Q: The target is an acyl-CoA thioesterase from Eubacteriales: MGGYRTMNSKKAADSHTVMSEIVLLSSTNGSGRLFGGQIMSWMDIAGAICAKRHCGCEVVTVSVDHLSFIKPAMPNDVVVLTADLESVGNTSMKIRITAEIEPLGAGGTNERMLTSEAYFTYVAIGPDGRKHTVPRLEK

The starting binder is a nanobody: QVQLQESGGGLVQAGGSLRLSCAASGSSISDYAVGWYRQAPGKQREFVAISFGDLILYAGSVKGRFTISRDNAKNTVYLQMNSLEPEDTAVYYCNVQEGPGEYWGQGTQVTVSA

Predicted starting complex, target first:
């Protein structure tokens, strides 16, 4: 009976995704703050990668919940996006995504500061364009 | 400096529709992320919808029923709410992410009766 846990299932760690971006001046407004829309786009990308790792197929973003903007990011900040699979439905994947600032500028500490958090829901899409079942989640 | 004023709230029966408006003044909002949040009494404020460029996202509870849109010439954001349910009862807030700050309106009450 050992090793029984393998069929059509994956662990959350198998799809854990970290994405790092540097805030470019072109991605900031005239006051030097990162546009909220840019960070949302990065979060969506990180979440899509996490979802693809779990399901092995194309995905579409269908909704987002609990989206918050906590602290602004500044030019030359490093923003670390972390995506973790929270739960699955039949064809859907709910992924927790955080964006954290690493203040690696002059004289700064390496303590990360949460700047945004949300749960994105993705649906797996098969080659025929229809919803595709996803592996079960082992926690 | 961006100032936001919501309007269009009110009392409506379940199954009905409302259109919320958020008029912005002080600065153009065309390049910024704009969104809607809501808060029912005794609950945390929750995300409803957001628009940034071509990216439009909705909370799962409202997708397919609510539509966010913009009129850049009027510097105004809209939330079209269809097929309203009693659970949609809340104060609705407009939010704009603008560089020196995050701006919120004062809110508009939406009440959906059974």
């Amino acid at each position: 009976m050992g090793g029984y846990r393998t069929m059509n299932s994956k662990k959350a760690a198998d799809s854990h995704t970290v994405m790092s971006e540097i805030v470019l001046l072109s991605s900031t407004n005239g006051s030097g703050r990162l546009f909220g829309g840019q960070i949302m786009s990065w979060m969506d990308i990180a979440g899509a990668i996490c979802a693809k790792r779990h399901c092995g197929c194309e995905v579409v973003t269908v909704s987002v919940d609990h989206l918050s903007f906590i602290k602004p990011a500044m030019p030359n900040d490093v923003v670390v996006l972390t995506a973790d699979l929270e739960s699955v439905g039949n064809t859907s994947m709910k992924i927790r995504i955080t964006a954290e600032i690493e203040p690696l500028g002059a004289g700064g500490t390496n303590e990360r500061m949460l700047t945004s958090e949300a749960y994105f829901t993705y649906v797996a899409i098969g080659p025929d364009g229809r919803k595709h079942t996803v592996p079960r989640l082992e926690k | 400096q961006v100032q936001l004023q919501e309007s269009g709230g009110g009392l409506v029966q379940a199954g009905g529709s409302l259109r919320l408006s958020c008029a912005a003044s002080g600065s153009s909002i065309s390049d910024y992320a704009v969104g809607w949040y809501r808060q029912a009494p005794g609950k945390q404020r929750e995300f409803v919808a957001i628009s940034f460029g071509d990216l439009i996202l909705y909370a799962g509870s409202v997708k397919g029923r609510f539509t966010i849109s913009r009129d850049n010439a009027k510097n105004t954001v809209y939330l079209q709410m269809n097929s309203l349910e009693p659970e949609d009862t809340a104060v609705y807030y407009c939010n704009v992410q603008e560089g020196p700050g995050e701006y919120w309106g004062q809110g508009t009450q939406v009440t959906v009766s059974a």

Where is the site?

A: It spans the target's helical residues from F35 to D44, strand residues T61 to D65 and F120, and loop residues including R33, L67, F69, P72 and M74. Numbering is sequential along each chain, with no antibody scheme. The structures and effects on binding all come from computer predictions, not measurements.

Q: The first variant makes F52W, L57V and Y58L in the binder's CDR2. What do the old residues touch?

A: The starting design has no reliable placement on the target, so its contacts are unknown. Predicted binding is weaker with these edits. The variant is also unplaced, and no single edit can be blamed.

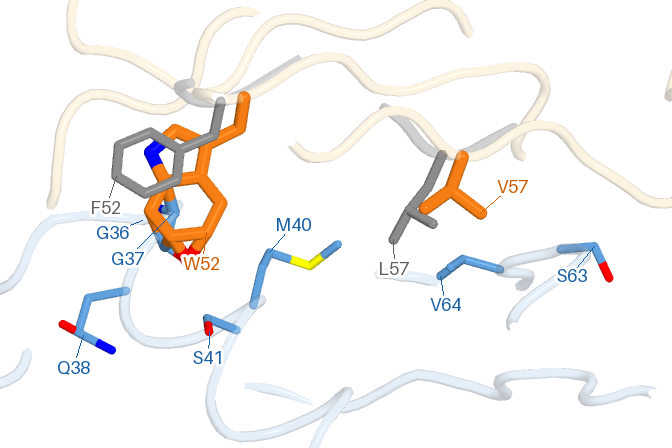
F52W and L57V near target G37, M40 and V64, with old side chains gray, new ones orange and target residues blue. Throughout, dashed lines are the polar contacts of just the one model drawn; a bond that most other predictions lack is treated as absent in the text.

Q: What about F52Q and A59Y in CDR2, with Q97V in CDR3?

A: Together they weaken predicted binding. With the docking still uncertain, contacts offer no explanation.

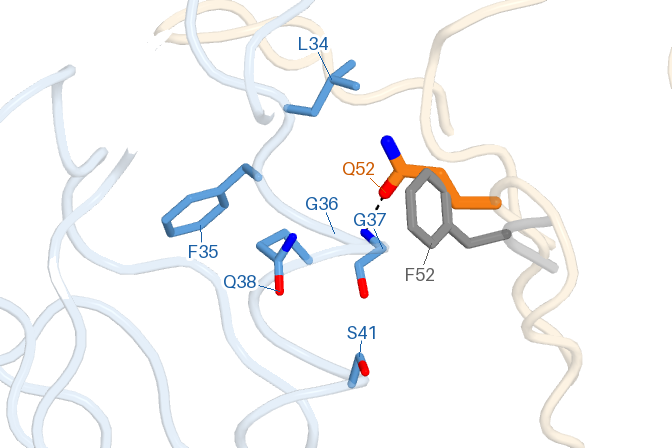
F52Q near target F35, G37 and Q38.

Q: And Y58N with Q97N, putting small amides in both loops?

A: Predicted binding is about the same, with no settled pose. The start remains the running best.

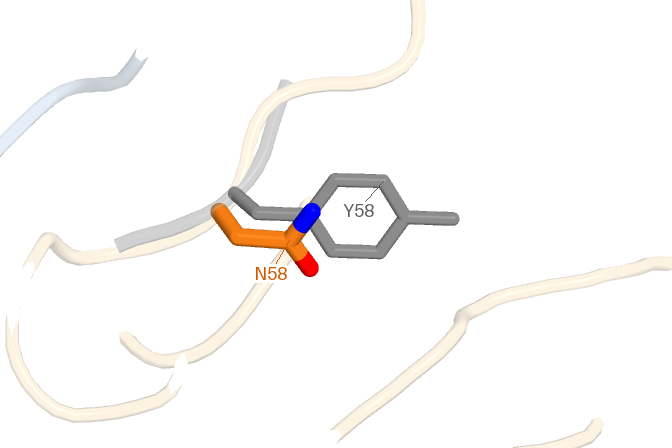
Y58N, with no target residue close enough to draw.

Q: F52D alone trades an aromatic ring for a negative charge. What happens?

A: Predicted binding weakens. Losing a nonpolar surface may be the cost, though there is no dependable pose to check.

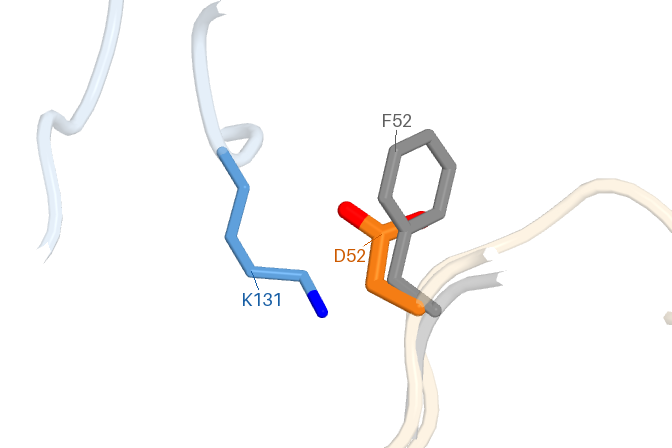
F52D near target K131, with the old binder laid onto the new pose.

Q: How does I50D, also in CDR2, fare?

A: It too gives weaker predicted binding and no clear placement. Aspartate is costly to bury, so perhaps this position needs to stay nonpolar.

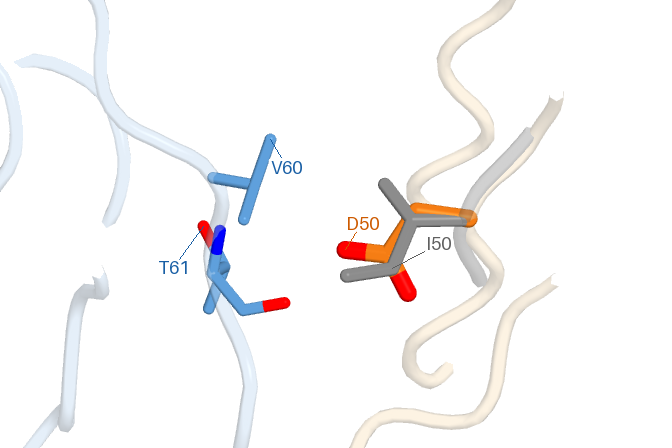
I50D near target V60 and T61, with the old binder laid onto the new pose.

Q: L57I only moves a branch in the side chain. Does that register?

A: Yes, predicted binding is weaker. Shape may matter here, but the pose is too uncertain to show how.

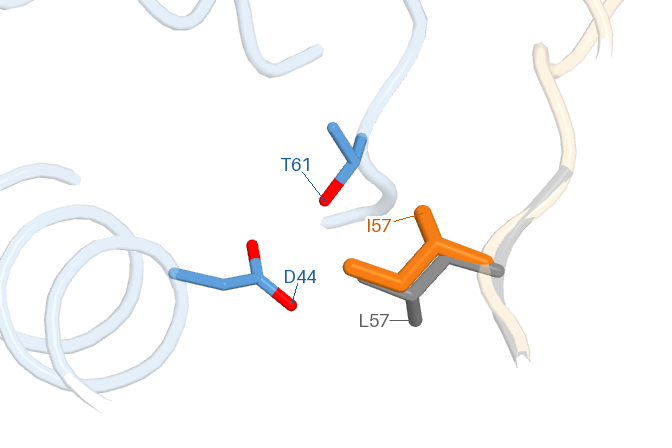
L57I near target D44 and T61, with the old binder laid onto the new pose.

Q: What does F52V do?

A: It leaves predicted binding roughly unchanged and the pose unresolved. Since valine is tolerated and aspartate is not, nonpolar character may count for more than the ring.

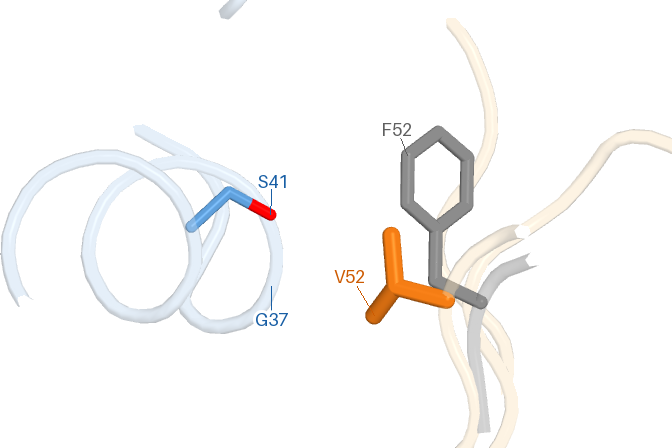
F52V near target G37 and S41, with the old binder laid onto the new pose.

Q: Y58R brings in a positive charge. What follows?

A: Predicted binding holds about level, still without a firm placement.

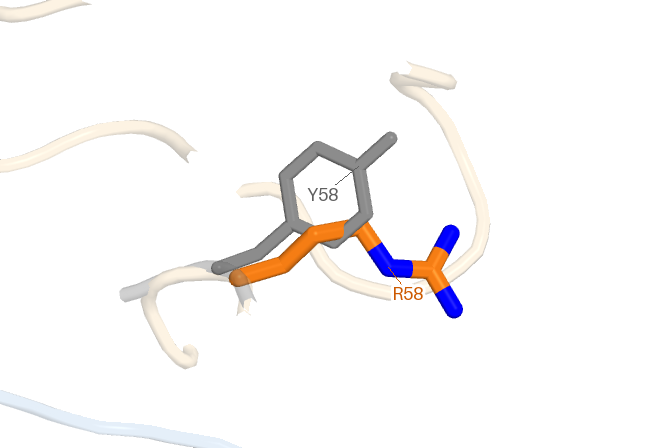
Y58R, with no target residue near enough to appear.

Q: And Y32H, a smaller ring in CDR1?

A: There is little difference in predicted binding, and the docking stays uncertain.

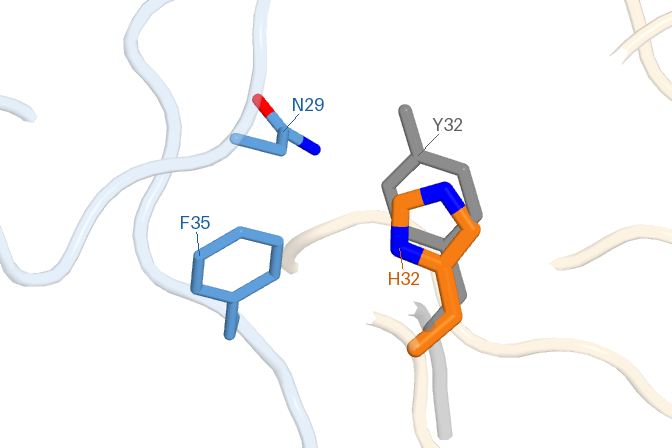
Y32H near target N29 and F35.

Q: G99P restricts the CDR3 backbone. What is the result?

A: Predicted binding is much as before, and no pose settles. None of the edits so far is kept.

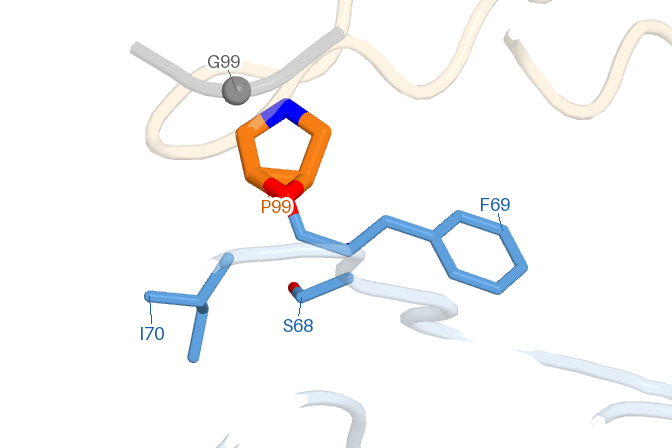
G99P near target S68, F69 and I70, with the old binder laid onto the new pose.

Q: What about E98S and G99R together in CDR3?

A: Neither old residue has known contacts. Predicted binding is stronger, and this becomes the running best, now with a credible pose. Binder R99 hydrogen-bonds to the backbone of target G30 and lies against G30 and S31, while binder S98 grazes S31. Arginine's long reach may anchor the loop, though removing the glutamate could also help.

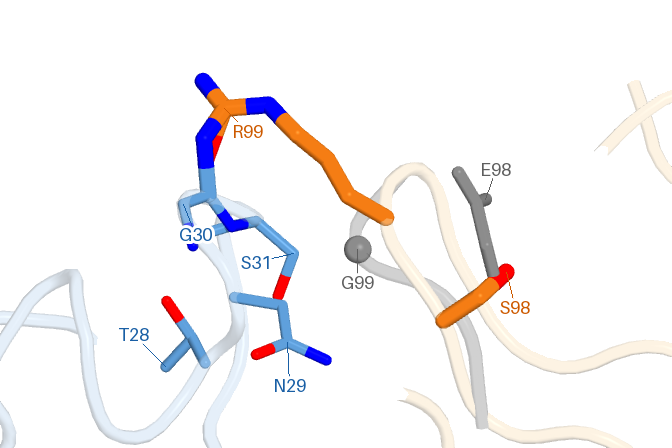
G99R and E98S near target N29, G30 and S31, with the old binder laid onto the new pose.

Q: On that background, what do L55F in CDR2 and R99G and G101D in CDR3 do?

A: Binder L55 rests on target M40 and S41, R99 holds the target's G30 and S31, and G101 has no lasting contact. The variant has weaker predicted binding and is set aside.

The pose moves. Binder F55 meets target M40 and D44, G99 only brushes target F35, and D101 finds no steady partner. Target M40 gains binder F52 but loses F47 and L57, while F52 leaves target Q38. Either the missing arginine or the rearranged packing could be responsible.

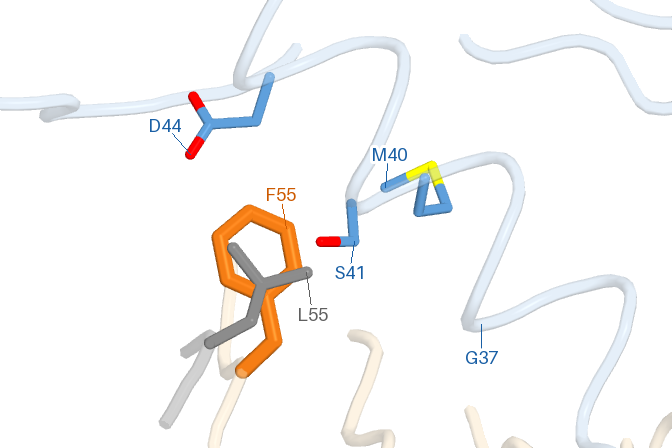
L55F near target M40, S41 and D44.

Q: And Y32D, L57F and G101D together?

A: Binder Y32 leans on target N29, and L57 sits among target M40, T61, V64 and F120. G101 has no regular partner. Predicted binding becomes far stronger, and all three edits enter the running best.

In a shifted pose, binder F57 keeps the leucine's partners and adds target D44. Binder I50 gains target L67 and F69, and F47 moves from target M40 to V64. Binder F52 leaves target Q38, and Q97 loses its hydrogen bond to the backbone of target G36. Binder D32 just reaches target R33, and D101 has no stable contact. The larger ring plausibly fills a mostly nonpolar patch better, but no edit is isolated.

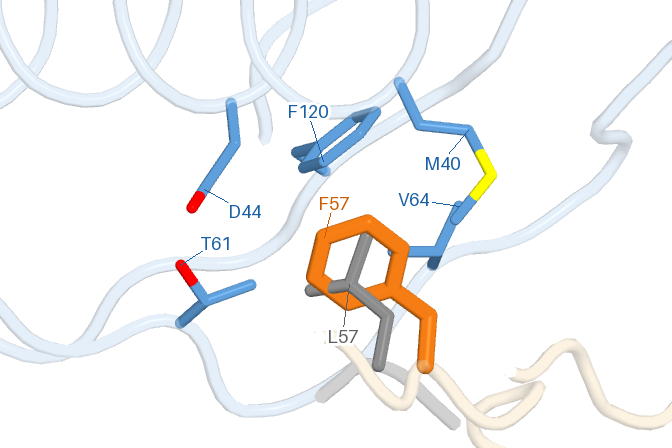
L57F among target M40, D44, T61, V64 and F120.

Q: What happens with D32Y, F52Y and R99G?

A: Binder D32 lightly touches target R33, and F52 covers target L34, G37 and M40. R99 now lies along target G32, F35 and M74 and hydrogen-bonds to the backbone of A73. Predicted binding is far weaker, so the edits are dropped.

Binder Y32 still skims target R33, and Y52 meets target F35 and G37 but not M40. G99 has just a backbone hydrogen bond with target L34. The lost packing and the removed charge near target R33 may each contribute.

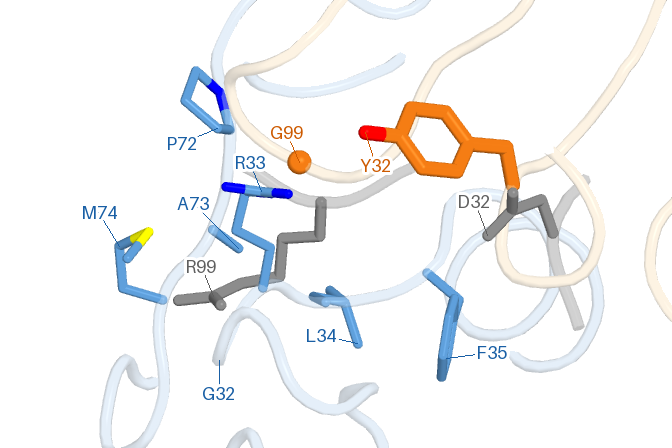
R99G and D32Y near target R33, L34, F35 and M74.

Q: What does E102Q in CDR3 do alone?

A: Binder E102 has no consistent contact. The edit strengthens predicted binding and joins the running best. Q102 hydrogen-bonds to the backbone of target F69, although binder R99 slips off target G32. The likely reason is that glutamine is neutral and can donate a hydrogen bond, which charged glutamate cannot.

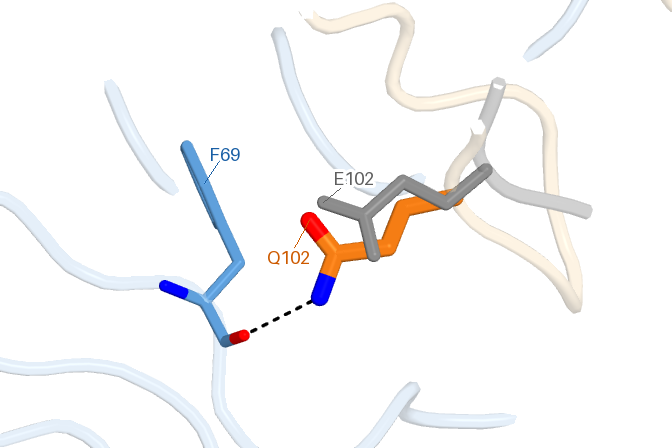
E102Q beside target F69.

Q: How about D32T with Y58D?

A: In the running best, binder D32 forms a salt bridge with target R33, and Y58 pairs backbone to backbone with target V64. Predicted binding is much weaker, and the variant is not kept. It has no reliable pose. Threonine cannot make the salt bridge, and aspartate at binder 58 might disturb the backbone pairing, but the two effects cannot be separated.

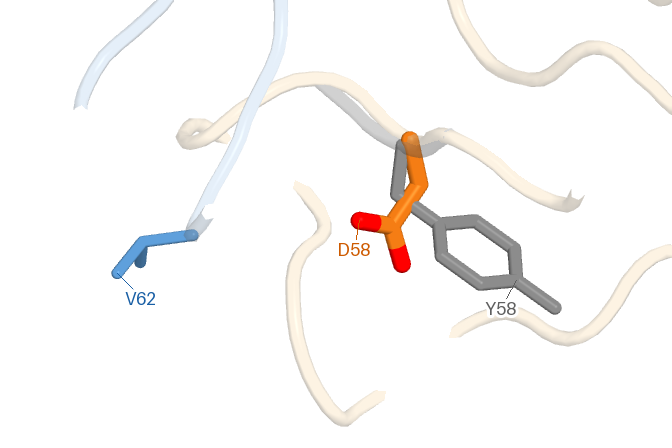
Y58D near target V62, with the variant laid onto the earlier design's pose.

Q: And I50Y by itself?

A: Binder I50 nestles against target M40, L67 and F69. With tyrosine, predicted binding is far weaker. Y50 hydrogen-bonds to the backbone of target G36 and G37 and contacts G37, M40 and F69, but not L67. Binder Y37 and Q102 lose their hydrogen bonds to the backbone of target L67 and F69, respectively. The bulky ring probably pries that stretch of the interface apart, costing more than its own bonds supply.

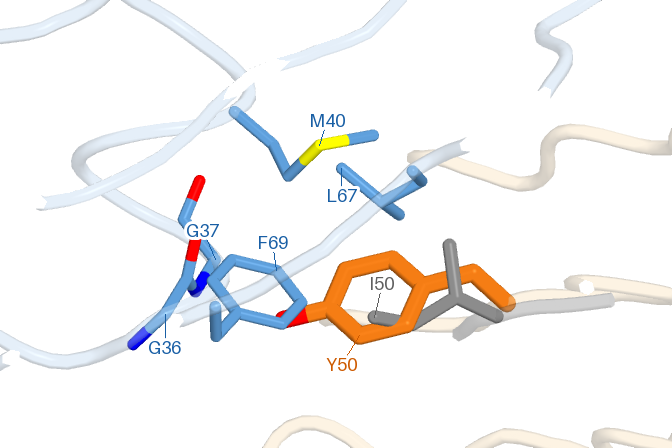
I50Y among target G36, G37, M40, L67 and F69.

Q: Which design is best overall?

A: The one carrying Y32D, L57F, E98S, G99R, G101D and E102Q. Its modelled interface is confident, and its predicted binding is far stronger than the start's.

Its sequence is: QVQLQESGGGLVQAGGSLRLSCAASGSSISDDAVGWYRQAPGKQREFVAISFGDLIFYAGSVKGRFTISRDNAKNTVYLQMNSLEPEDTAVYYCNVQSRPDQYWGQGTQVTVSA

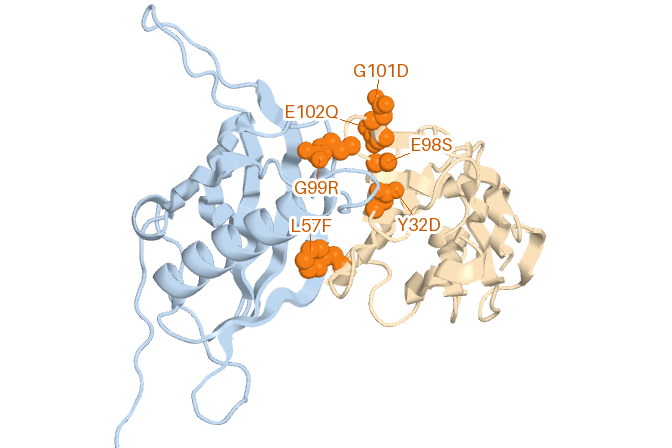
The whole final complex, with the target pale blue, the binder pale orange and side chains that differ from the start as orange spheres.

Q: What does this target want from a binder?

A: The predictions favor a nonpolar core. Binder I50, F52, L55 and F57 surround target M40, with F57 extending to V64 and F120, and binder F47 covers target V64 and L67. A compact hydrophobic side chain suits position 50, and phenylalanine appears to suit 57.

Around that core, they favor hydrogen bonds to the target's backbone: binder K63 to V62, Y58 to V64, Y37 to L67 and a neutral Q102 to F69. Target R33 is met by an acidic binder D32 and by hydrogen bonds from S98 and the backbone of R99. Binder Q97 rests on target F69, and P100 on target P72 and M74. Binder D101 has no demonstrated role.

They disfavor aspartate or tyrosine at binder 50, aspartate at 52, isoleucine at 57 and glutamate at 102, although the aspartate and isoleucine results come from designs with no settled pose. Giving up D32 or R99 also goes with weaker predicted binding, but only ever alongside other edits.